Working through a nanobody interface on a Rap1a immunity protein domain

The target is a Rap1a immunity protein domain-containing protein from Mesorhizobium, and the sequence used here may be one domain of it. The binder is a nanobody, a single antibody domain that reaches its target with three loops, CDR1, CDR2 and CDR3. Residues are counted straight along each chain as shown.

Target sequence: MKSFLISLLISTSFATGVHADTDMGRIKFTVAMLADVPILGDTCSVPAEKKAAASAMLYGIIEVHPDFAYIIDEVQAERLARPLTQKQETTYCPVLIRFLDSVLH

Starting binder sequence: QVQLVESGGGLVQPGGSLRLSCAASGFDFRYNIMGWYRQAPGKQRELVARFLPRFFTDYADSVKGRFTISGDNAKNTVYLQMNSLKPEDTAVYYCNAKVYNPSSPRGFDDYWGQGTQVTVSS

A model of the two together, with the target as the first chain:
Amino acid sequence: MKSFLISLLISTSFATGVHADTDMGRIKFTVAMLADVPILGDTCSVPAEKKAAASAMLYGIIEVHPDFAYIIDEVQAERLARPLTQKQETTYCPVLIRFLDSVLH
Amino acid sequence: QVQLVESGGGLVQPGGSLRLSCAASGFDFRYNIMGWYRQAPGKQRELVARFLPRFFTDYADSVKGRFTISGDNAKNTVYLQMNSLKPEDTAVYYCNAKVYNPSSPRGFDDYWGQGTQVTVSS
């Protein structure tokens, strides 16, 4: 159920823009997106300084909310089990880059 | 290398306001947990406020609604706006940073400023 919910959160937040903006919902979504950086950061050509800032931010969030650490495990397991195709990368990488630009401003 | 310098403390009457500043150098405060702690004479240091900018803000129950933590990215400076001050707010106030370090066992190192005195006289 949590793996399905994490996949659904990523998909619906991208596609619909609906009410994912509660403080906890926004923070869980942020954890999910930052958890992609170790796996997809090089694939999406994320600059090294932004990868480092993303790691710092993720550690800070988990320090305050260790109960969100399961999101990291589930996102990374899902990406490793089902790697993106080149077509999916073309669609997703701009989304990841825009997200990082937004939260690392 | 990392430095935190507090300023803005002083003497104020009950009901008054002060704004504390914490100028940070040697790291980018935006991606790290920043906080304010205070220590009154004979008491243990206690959390007043902490935040990961744009994500989390936590306050001690005793200061909620009266104190606000914020930051100025251009100045790499963190603030504590203290309103409706009470005699029990009298303490030395310390800035704290948990600065990301992937080589540290916890993933970060703690840094502390020298403190700034706040005195609320009745």

The site is mostly helical. Target residues Ala53, Ala56, Met57, Gly60, Ile61 and Val64 offer a greasy surface with little bulk in places. Glu63 adds a negative charge, Tyr59 an aromatic ring and Arg26 a positive charge. The chain's end, Ser102 to His105, borders the site. In the starting design, CDR1 and CDR2 cover much of the greasy surface, while Tyr100 and Phe108 of CDR3 lie near Tyr59 and Glu63.

Structures and binding changes alike are computed predictions, and no measurement has confirmed them. Each trial below is compared with the running best, which at first is the starting design.

1. How would you categorise Tyr31 to Phe in CDR1 together with Phe56 to Leu in CDR2: affinity-enhancing, affinity-reducing or affinity-neutral? Affinity-enhancing, by prediction, so both changes are carried forward. Tyr31 touched the target's Ala53, Met57 and Leu104, and its side chain hydrogen-bonded to Leu104's backbone. Phe31 loses that bond and Met57 but keeps Ala53 and Leu104. Leu56 holds Ile61 and Val64, giving up Ile27 and His65. Phe55's backbone gains a hydrogen bond to Arg26. Perhaps a purely greasy ring suits Ala53 and Leu104 better, though the two changes are not separated.

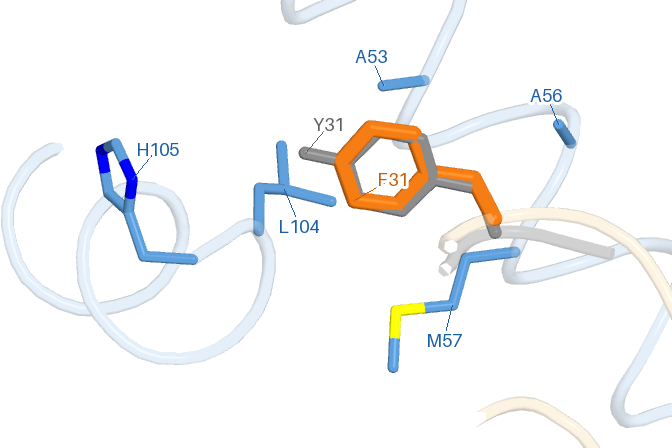
Close-up of Tyr31 to Phe, with the old side chain gray, the new one orange and target residues including Ala53, Met57 and Leu104 blue. Each close-up shows one of several predicted models, with close polar atoms joined by dashes; the text follows the consensus of the predictions, so the two can differ.

2. Would you expect Leu52 to Val in CDR2 and Arg106 to Leu in CDR3 to help this binder engage the target? No, the pair is predicted to hinder engagement badly, and the running best stands. Leu52 rests on the target's Met57, and Arg106 lies at the edge, lightly touching Tyr59 and Glu63. With both changed, the model no longer settles on a way of docking. Losing a positive charge near Glu63 may be part of the cost.

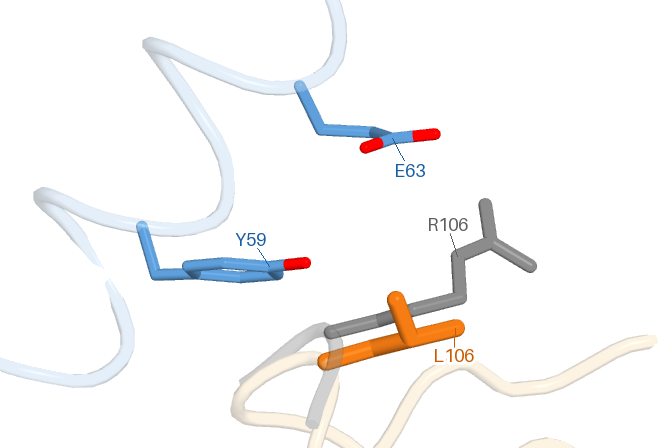
Close-up of Arg106 to Leu, laid onto the earlier design's pose, with target residues Tyr59 and Glu63.

3. Is binding better after Phe55 to Gln in CDR2 and Arg106 to Glu in CDR3, or not? Not; it is predicted to be far worse, and neither change is kept. Phe55 lies among the target's Arg26, Ile27, Thr30, Met57 and Ile61, and its backbone bonds to Arg26. No dependable pose remains to show what Gln55 would touch. A polar side chain probably sits poorly among these greasy neighbours, while Glu106 would bring a second negative charge near Glu63.

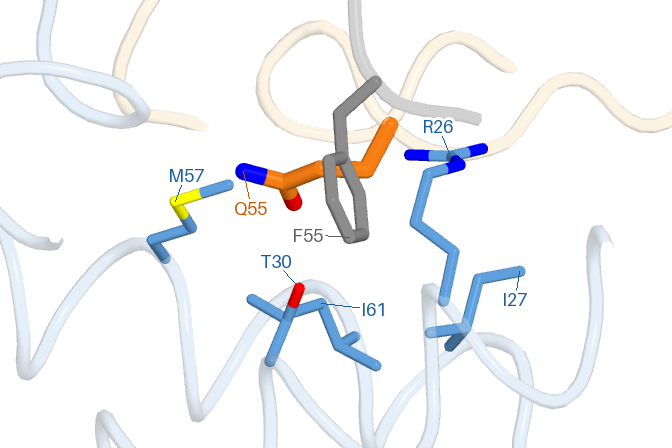
Close-up of Phe55 to Gln, laid onto the earlier design's pose, with target residues Arg26, Ile27, Thr30, Met57 and Ile61.

4. True or false: compared with the running best, Leu56 to Glu in CDR2, with Gly107 to Asp and Phe108 to Ile in CDR3, changes binding very little? False; binding is predicted to deteriorate greatly, and the trio is dropped. Leu56 covers the target's Ile61 and Val64, Gly107 grazes Tyr59, and Phe108 lies against Tyr59 and Glu63. The changed version has no reliable docked arrangement. A charged Glu56 facing Ile61 and Val64 is a likely problem, but the other two changes could also contribute.

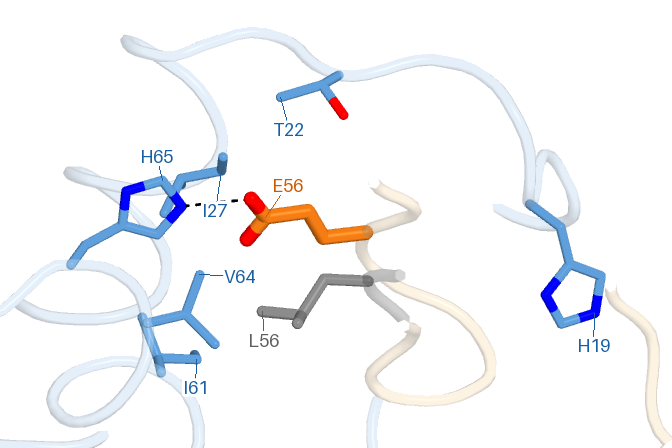
Close-up of Leu56 to Glu, with target residues including Ile27, Ile61 and Val64.

5. My supervisor asked me to check this: is the version with Phe31 to Leu in CDR1 and Tyr100 to Val in CDR3 a better binder than the running best? No, it is predicted to be a much poorer binder, so both original residues stay. Phe31 covers the target's Ala53 and Leu104, and Tyr100 lies against Ser55, Ala56 and Tyr59. The replacements give no trustworthy pose. Both remove an aromatic ring, which may leave these two patches less well covered.

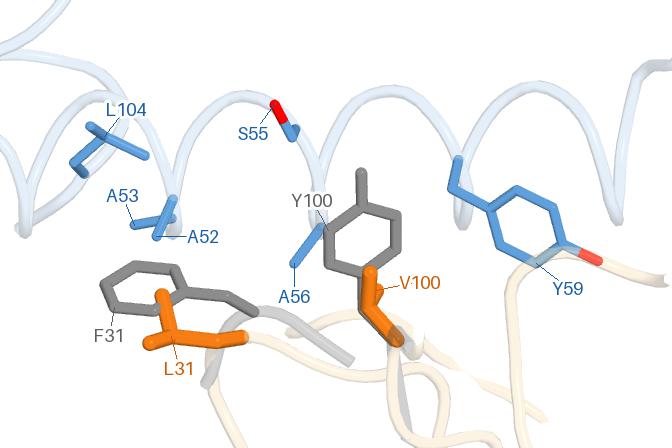
Close-up of Tyr100 to Val and Phe31 to Leu, laid onto the earlier design's pose, with target residues including Ala53, Ala56, Tyr59 and Leu104.

6. If Phe31 to Ile in CDR1 and Lys98 to Arg in CDR3 were made, would you call the result a stronger or weaker binder? Weaker, and by a wide margin in the prediction; the running best is unchanged. Phe31 covers the target's Ala53 and Leu104, and Lys98 lies against Glu63. Neither contact can be traced in the new version, whose docking is unresolved. Arg98 would keep the positive charge, so the loss of the ring at 31 is the plainer suspect, though not a proven one.

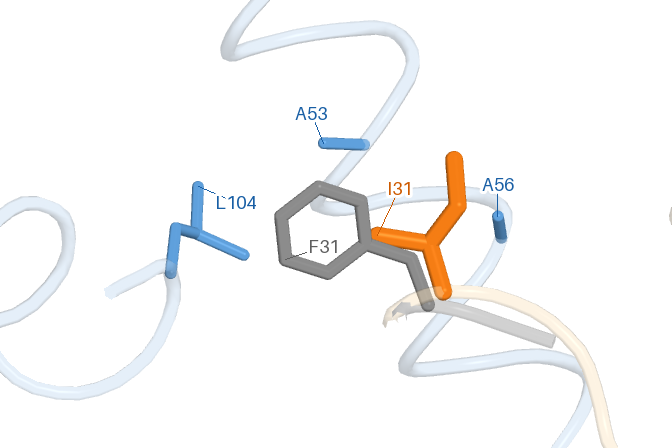
Close-up of Phe31 to Ile, laid onto the earlier design's pose, with target residues Ala53, Ala56 and Leu104.

7. How would you categorise Phe31 to Ile in CDR1 with Tyr100 to His in CDR3: affinity-enhancing, affinity-reducing or affinity-neutral? Strongly affinity-reducing, by prediction, and neither change is adopted. Phe31 again gives up its place on the target's Ala53 and Leu104, and Tyr100 its place beside Ser55, Ala56 and Tyr59. The model finds no convincing replacement for either. His100 is smaller and more polar than Tyr, which may weaken its cover of Ala56 and Tyr59.

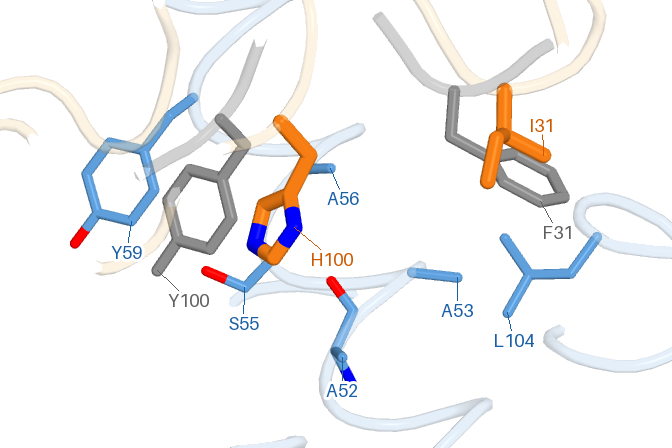
Close-up of Tyr100 to His and Phe31 to Ile, with target residues including Ala53, Ser55, Ala56, Tyr59 and Leu104.

8. Would you expect Leu52 to Pro in CDR2 and Gly107 to Met in CDR3 to help this binder engage the target? No, they are predicted to hinder it severely, and both are set aside. Leu52 touches the target's Met57, while Gly107, with no side chain, only skims Tyr59. After the changes the docked position is uncertain. Met107 adds bulk where there was none, which may crowd Tyr59, but the contacts cannot separate this from the change at 52.

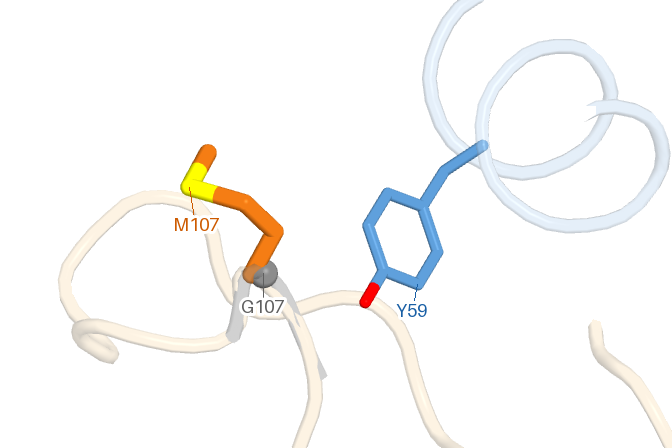
Close-up of Gly107 to Met, laid onto the earlier design's pose, with target residue Tyr59.

9. Is binding better after Tyr100 to Trp and Arg106 to Glu, both in CDR3, or not? Not; it is predicted to be far worse, so Tyr100 and Arg106 remain. Tyr100 sits against the target's Ser55, Ala56 and Tyr59, and Arg106 lies lightly near Tyr59 and Glu63. The new contacts cannot be read with confidence. Trp keeps an aromatic ring, so the reversed charge near Glu63 may matter more than the larger ring, but the trial does not isolate it.

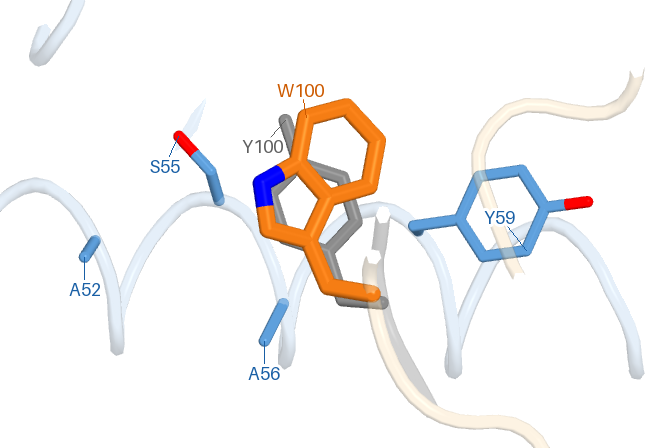
Close-up of Tyr100 to Trp, laid onto the earlier design's pose, with target residues Ala52, Ser55, Ala56 and Tyr59.

10. True or false: compared with the running best, Phe55 to Tyr and Asp58 to Ser, both in CDR2, change binding very little? False; binding is predicted to deteriorate greatly, and neither is carried forward. Phe55 lies among the target's Ile27, Met57 and Ile61, with Arg26 and Thr30 alongside, and Asp58 just reaches Val64. No clear pose survives the changes. Tyr55 adds a polar hydroxyl to a mostly greasy setting, a possible reason for the loss.

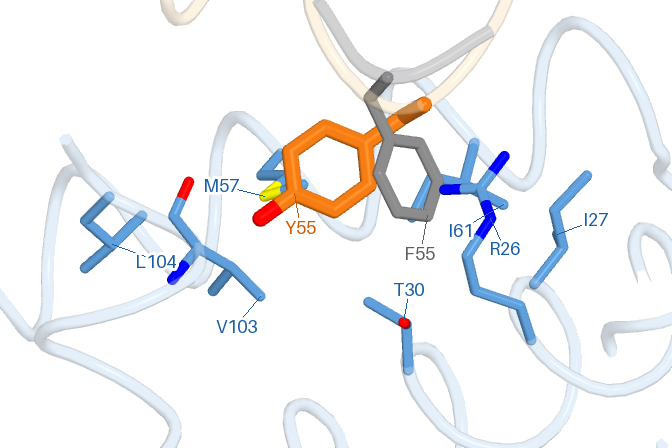
Close-up of Phe55 to Tyr, laid onto the earlier design's pose, with target residues including Arg26, Ile27, Met57 and Ile61.

11. A colleague wants this checked: is the version with Ile33 to Met in CDR1 and Arg54 to Tyr in CDR2 a better binder than the running best? No, it is predicted to be a much poorer one, and both changes are rejected. Ile33 rests on the target's Gly60. Arg54 lies against His105, and its side chain hydrogen-bonds to that residue's backbone. The model cannot place the altered binder securely. Tyr54 lacks arginine's positive charge, which may weaken the hold on the chain's end.

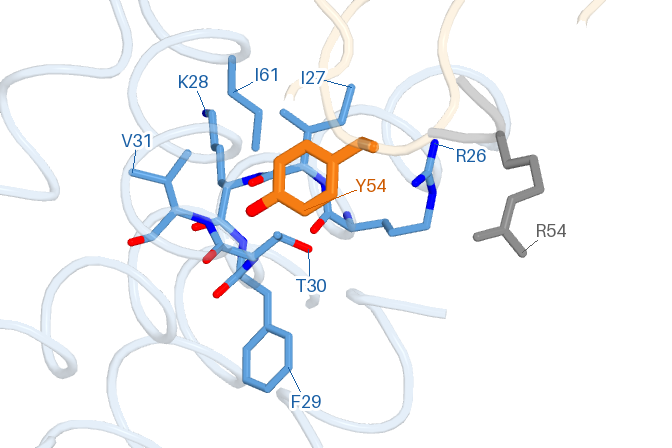
Close-up of Arg54 to Tyr, laid onto the earlier design's pose, with target residues including Arg26, Ile27, Thr30 and Ile61.

12. If Ile33 to Val in CDR1 and Phe108 to His in CDR3 were made, would you call the result a stronger or weaker binder? Stronger, by prediction, and both changes join the running best. Val33 still rests on the target's Gly60. Phe108 lay against Tyr59 and Glu63, whereas His108 hydrogen-bonds to Glu63. Elsewhere, Lys98 gains a salt bridge with Glu63, and Leu56 now reaches Ile27. A polar side chain at 108 plausibly suits acidic Glu63 better than a greasy ring, though Val33 may share the credit.

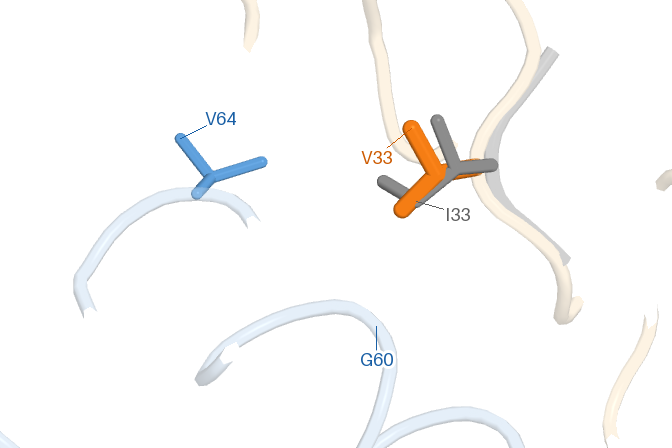
Close-up of Ile33 to Val, with target residues Gly60 and Val64.

13. How would you categorise Phe31 to Tyr in CDR1, Phe55 to Ala in CDR2 and His108 to Asn in CDR3: affinity-enhancing, affinity-reducing or affinity-neutral? Strongly affinity-reducing, by prediction, so the three are discarded together. Phe31 covers the target's Ala53 and Leu104, Phe55 lies across Ile27, Met57 and Ile61, and His108 bonds to Glu63. The new version's pose is too doubtful to show what replaces them. The contacts do not reveal which change is to blame; Tyr31, after all, was present in the starting design.

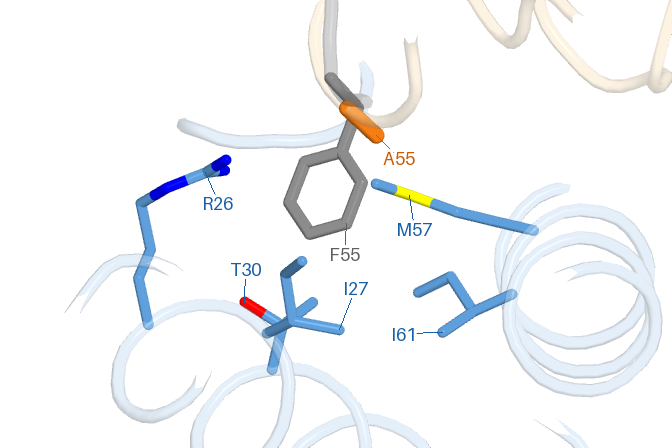
Close-up of Phe55 to Ala, laid onto the earlier design's pose, with target residues Arg26, Ile27, Thr30, Met57 and Ile61.

14. Would you expect Phe31 to Tyr in CDR1, Asp58 to Ser in CDR2 and His108 to Phe in CDR3 to help this binder engage the target? No, they are predicted to hinder it severely, and the running best holds. Phe31 keeps its place by the target's Ala53 and Leu104, Asp58 its slight touch on Val64, and His108 its bond to Glu63. The altered version yields no firm pose. Phe108 cannot make a side-chain hydrogen bond to Glu63, which may account for some of the loss.

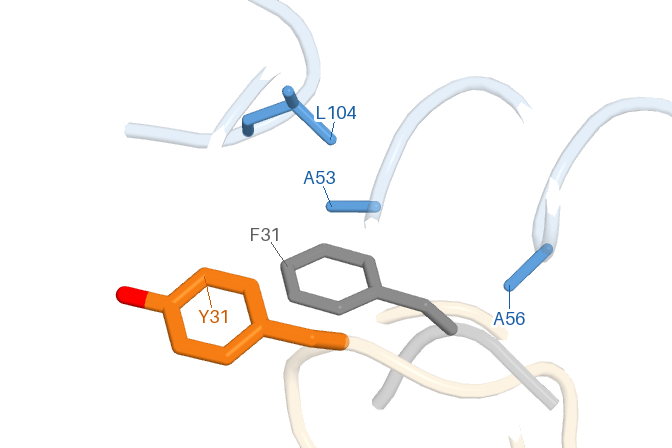
Close-up of Phe31 to Tyr, with target residues Ala53, Ala56 and Leu104.

15. Is binding better after Phe55 to Ala and Leu56 to Phe in CDR2, with His108 to Asn in CDR3, or not? Better, by prediction, and all three are carried forward. Ala55 keeps the backbone hydrogen bond to the target's Arg26 but touches only Ile61 besides. Phe56 covers Ile27, Ile61 and Val64, as Leu56 did. Asn108 bonds to Glu63 and also to Tyr59's backbone. Arg54 gains a bond to Ser102's backbone but loses one to His105, and Arg50 loses its salt bridge with Glu63. Asn108's added bond may help, though the gain belongs to the trio.

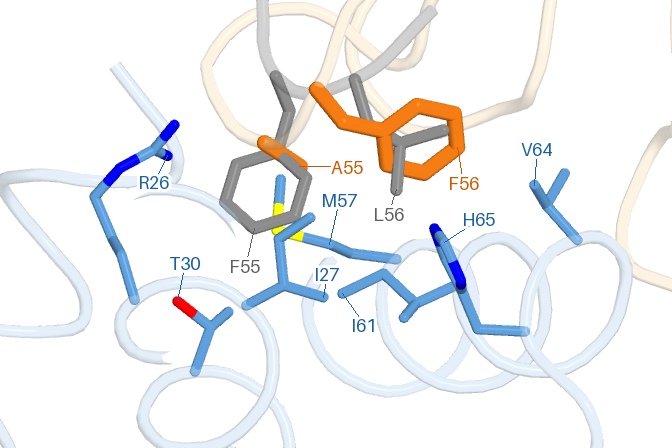
Close-up of Phe55 to Ala and Leu56 to Phe, with target residues including Arg26, Ile27, Met57, Ile61 and Val64.

16. True or false: compared with the running best, Leu52 to Ile and Arg54 to Leu, both in CDR2, change binding very little? False; binding is predicted to deteriorate greatly, and neither change is kept. Leu52 covers the target's Met57, Gly60 and Ile61. Arg54 lies against Val103 and His105, and its side chain bonds to Ser102's backbone. The changed binder has no settled pose. Leu54 has neither a charge nor a hydrogen-bonding group in its side chain, so losing the Ser102 bond is a likely cost.

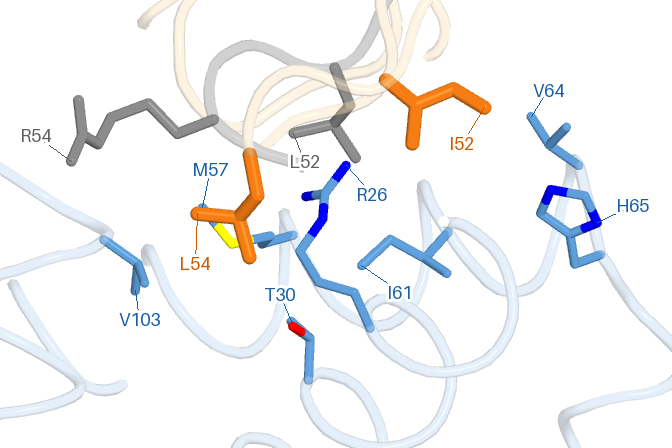
Close-up of Arg54 to Leu and Leu52 to Ile, with target residues including Met57, Ile61, Val64 and Val103.

The overall best is therefore the design from trial 15, predicted to bind far better than the start. It differs from the start by Phe31, Val33, Ala55 and Asn108; position 56 has returned to Phe.

Best binder sequence: QVQLVESGGGLVQPGGSLRLSCAASGFDFRFNVMGWYRQAPGKQRELVARFLPRAFTDYADSVKGRFTISGDNAKNTVYLQMNSLKPEDTAVYYCNAKVYNPSSPRGNDDYWGQGTQVTVSS

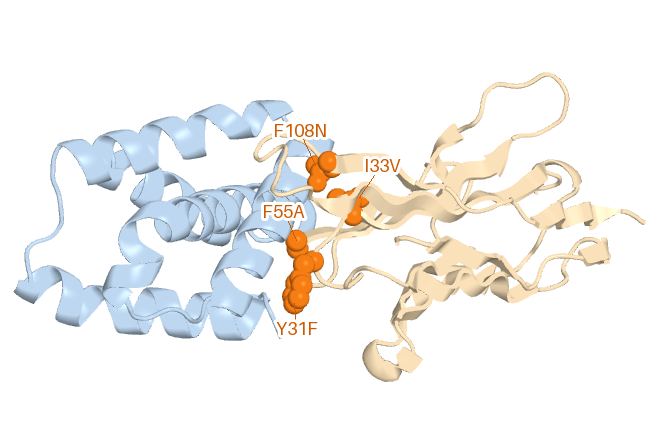
The whole final complex, with the target pale blue, the binder pale orange and the side chains that differ from the start shown as orange spheres.

What does this target want from a binder? The predictions favor a greasy centre with polar contacts around it. In CDR1, Phe31 suits Ala53 and Leu104; Leu and Ile failed there, though always alongside another change. Val33 fits by Gly60 and Val64, and Arg30 bonds to His105's backbone.

In CDR2, keep Leu52 over Met57, Gly60 and Ile61, and Arg54 by the chain's end. Every replacement tried at either position came with a large predicted loss, but never alone. Position 56 wants a greasy side chain, Phe or Leu, and an acid there is best avoided. Position 55 accepts Phe or Ala, depending on its partners, while the polar-bearing Gln and Tyr fared badly in their combinations. Trials 13 and 15 share Ala55 and Asn108 yet end in opposite ways, so neighbouring choices matter.

In CDR3, Tyr100 is the safest choice beside Ser55, Ala56 and Tyr59. Near Glu63, the predictions favor Lys98 and a hydrogen-bonding side chain at 108, with Asn in the best design. Keeping Arg106 and avoiding added negative charge there is prudent, though no trial tested that position by itself.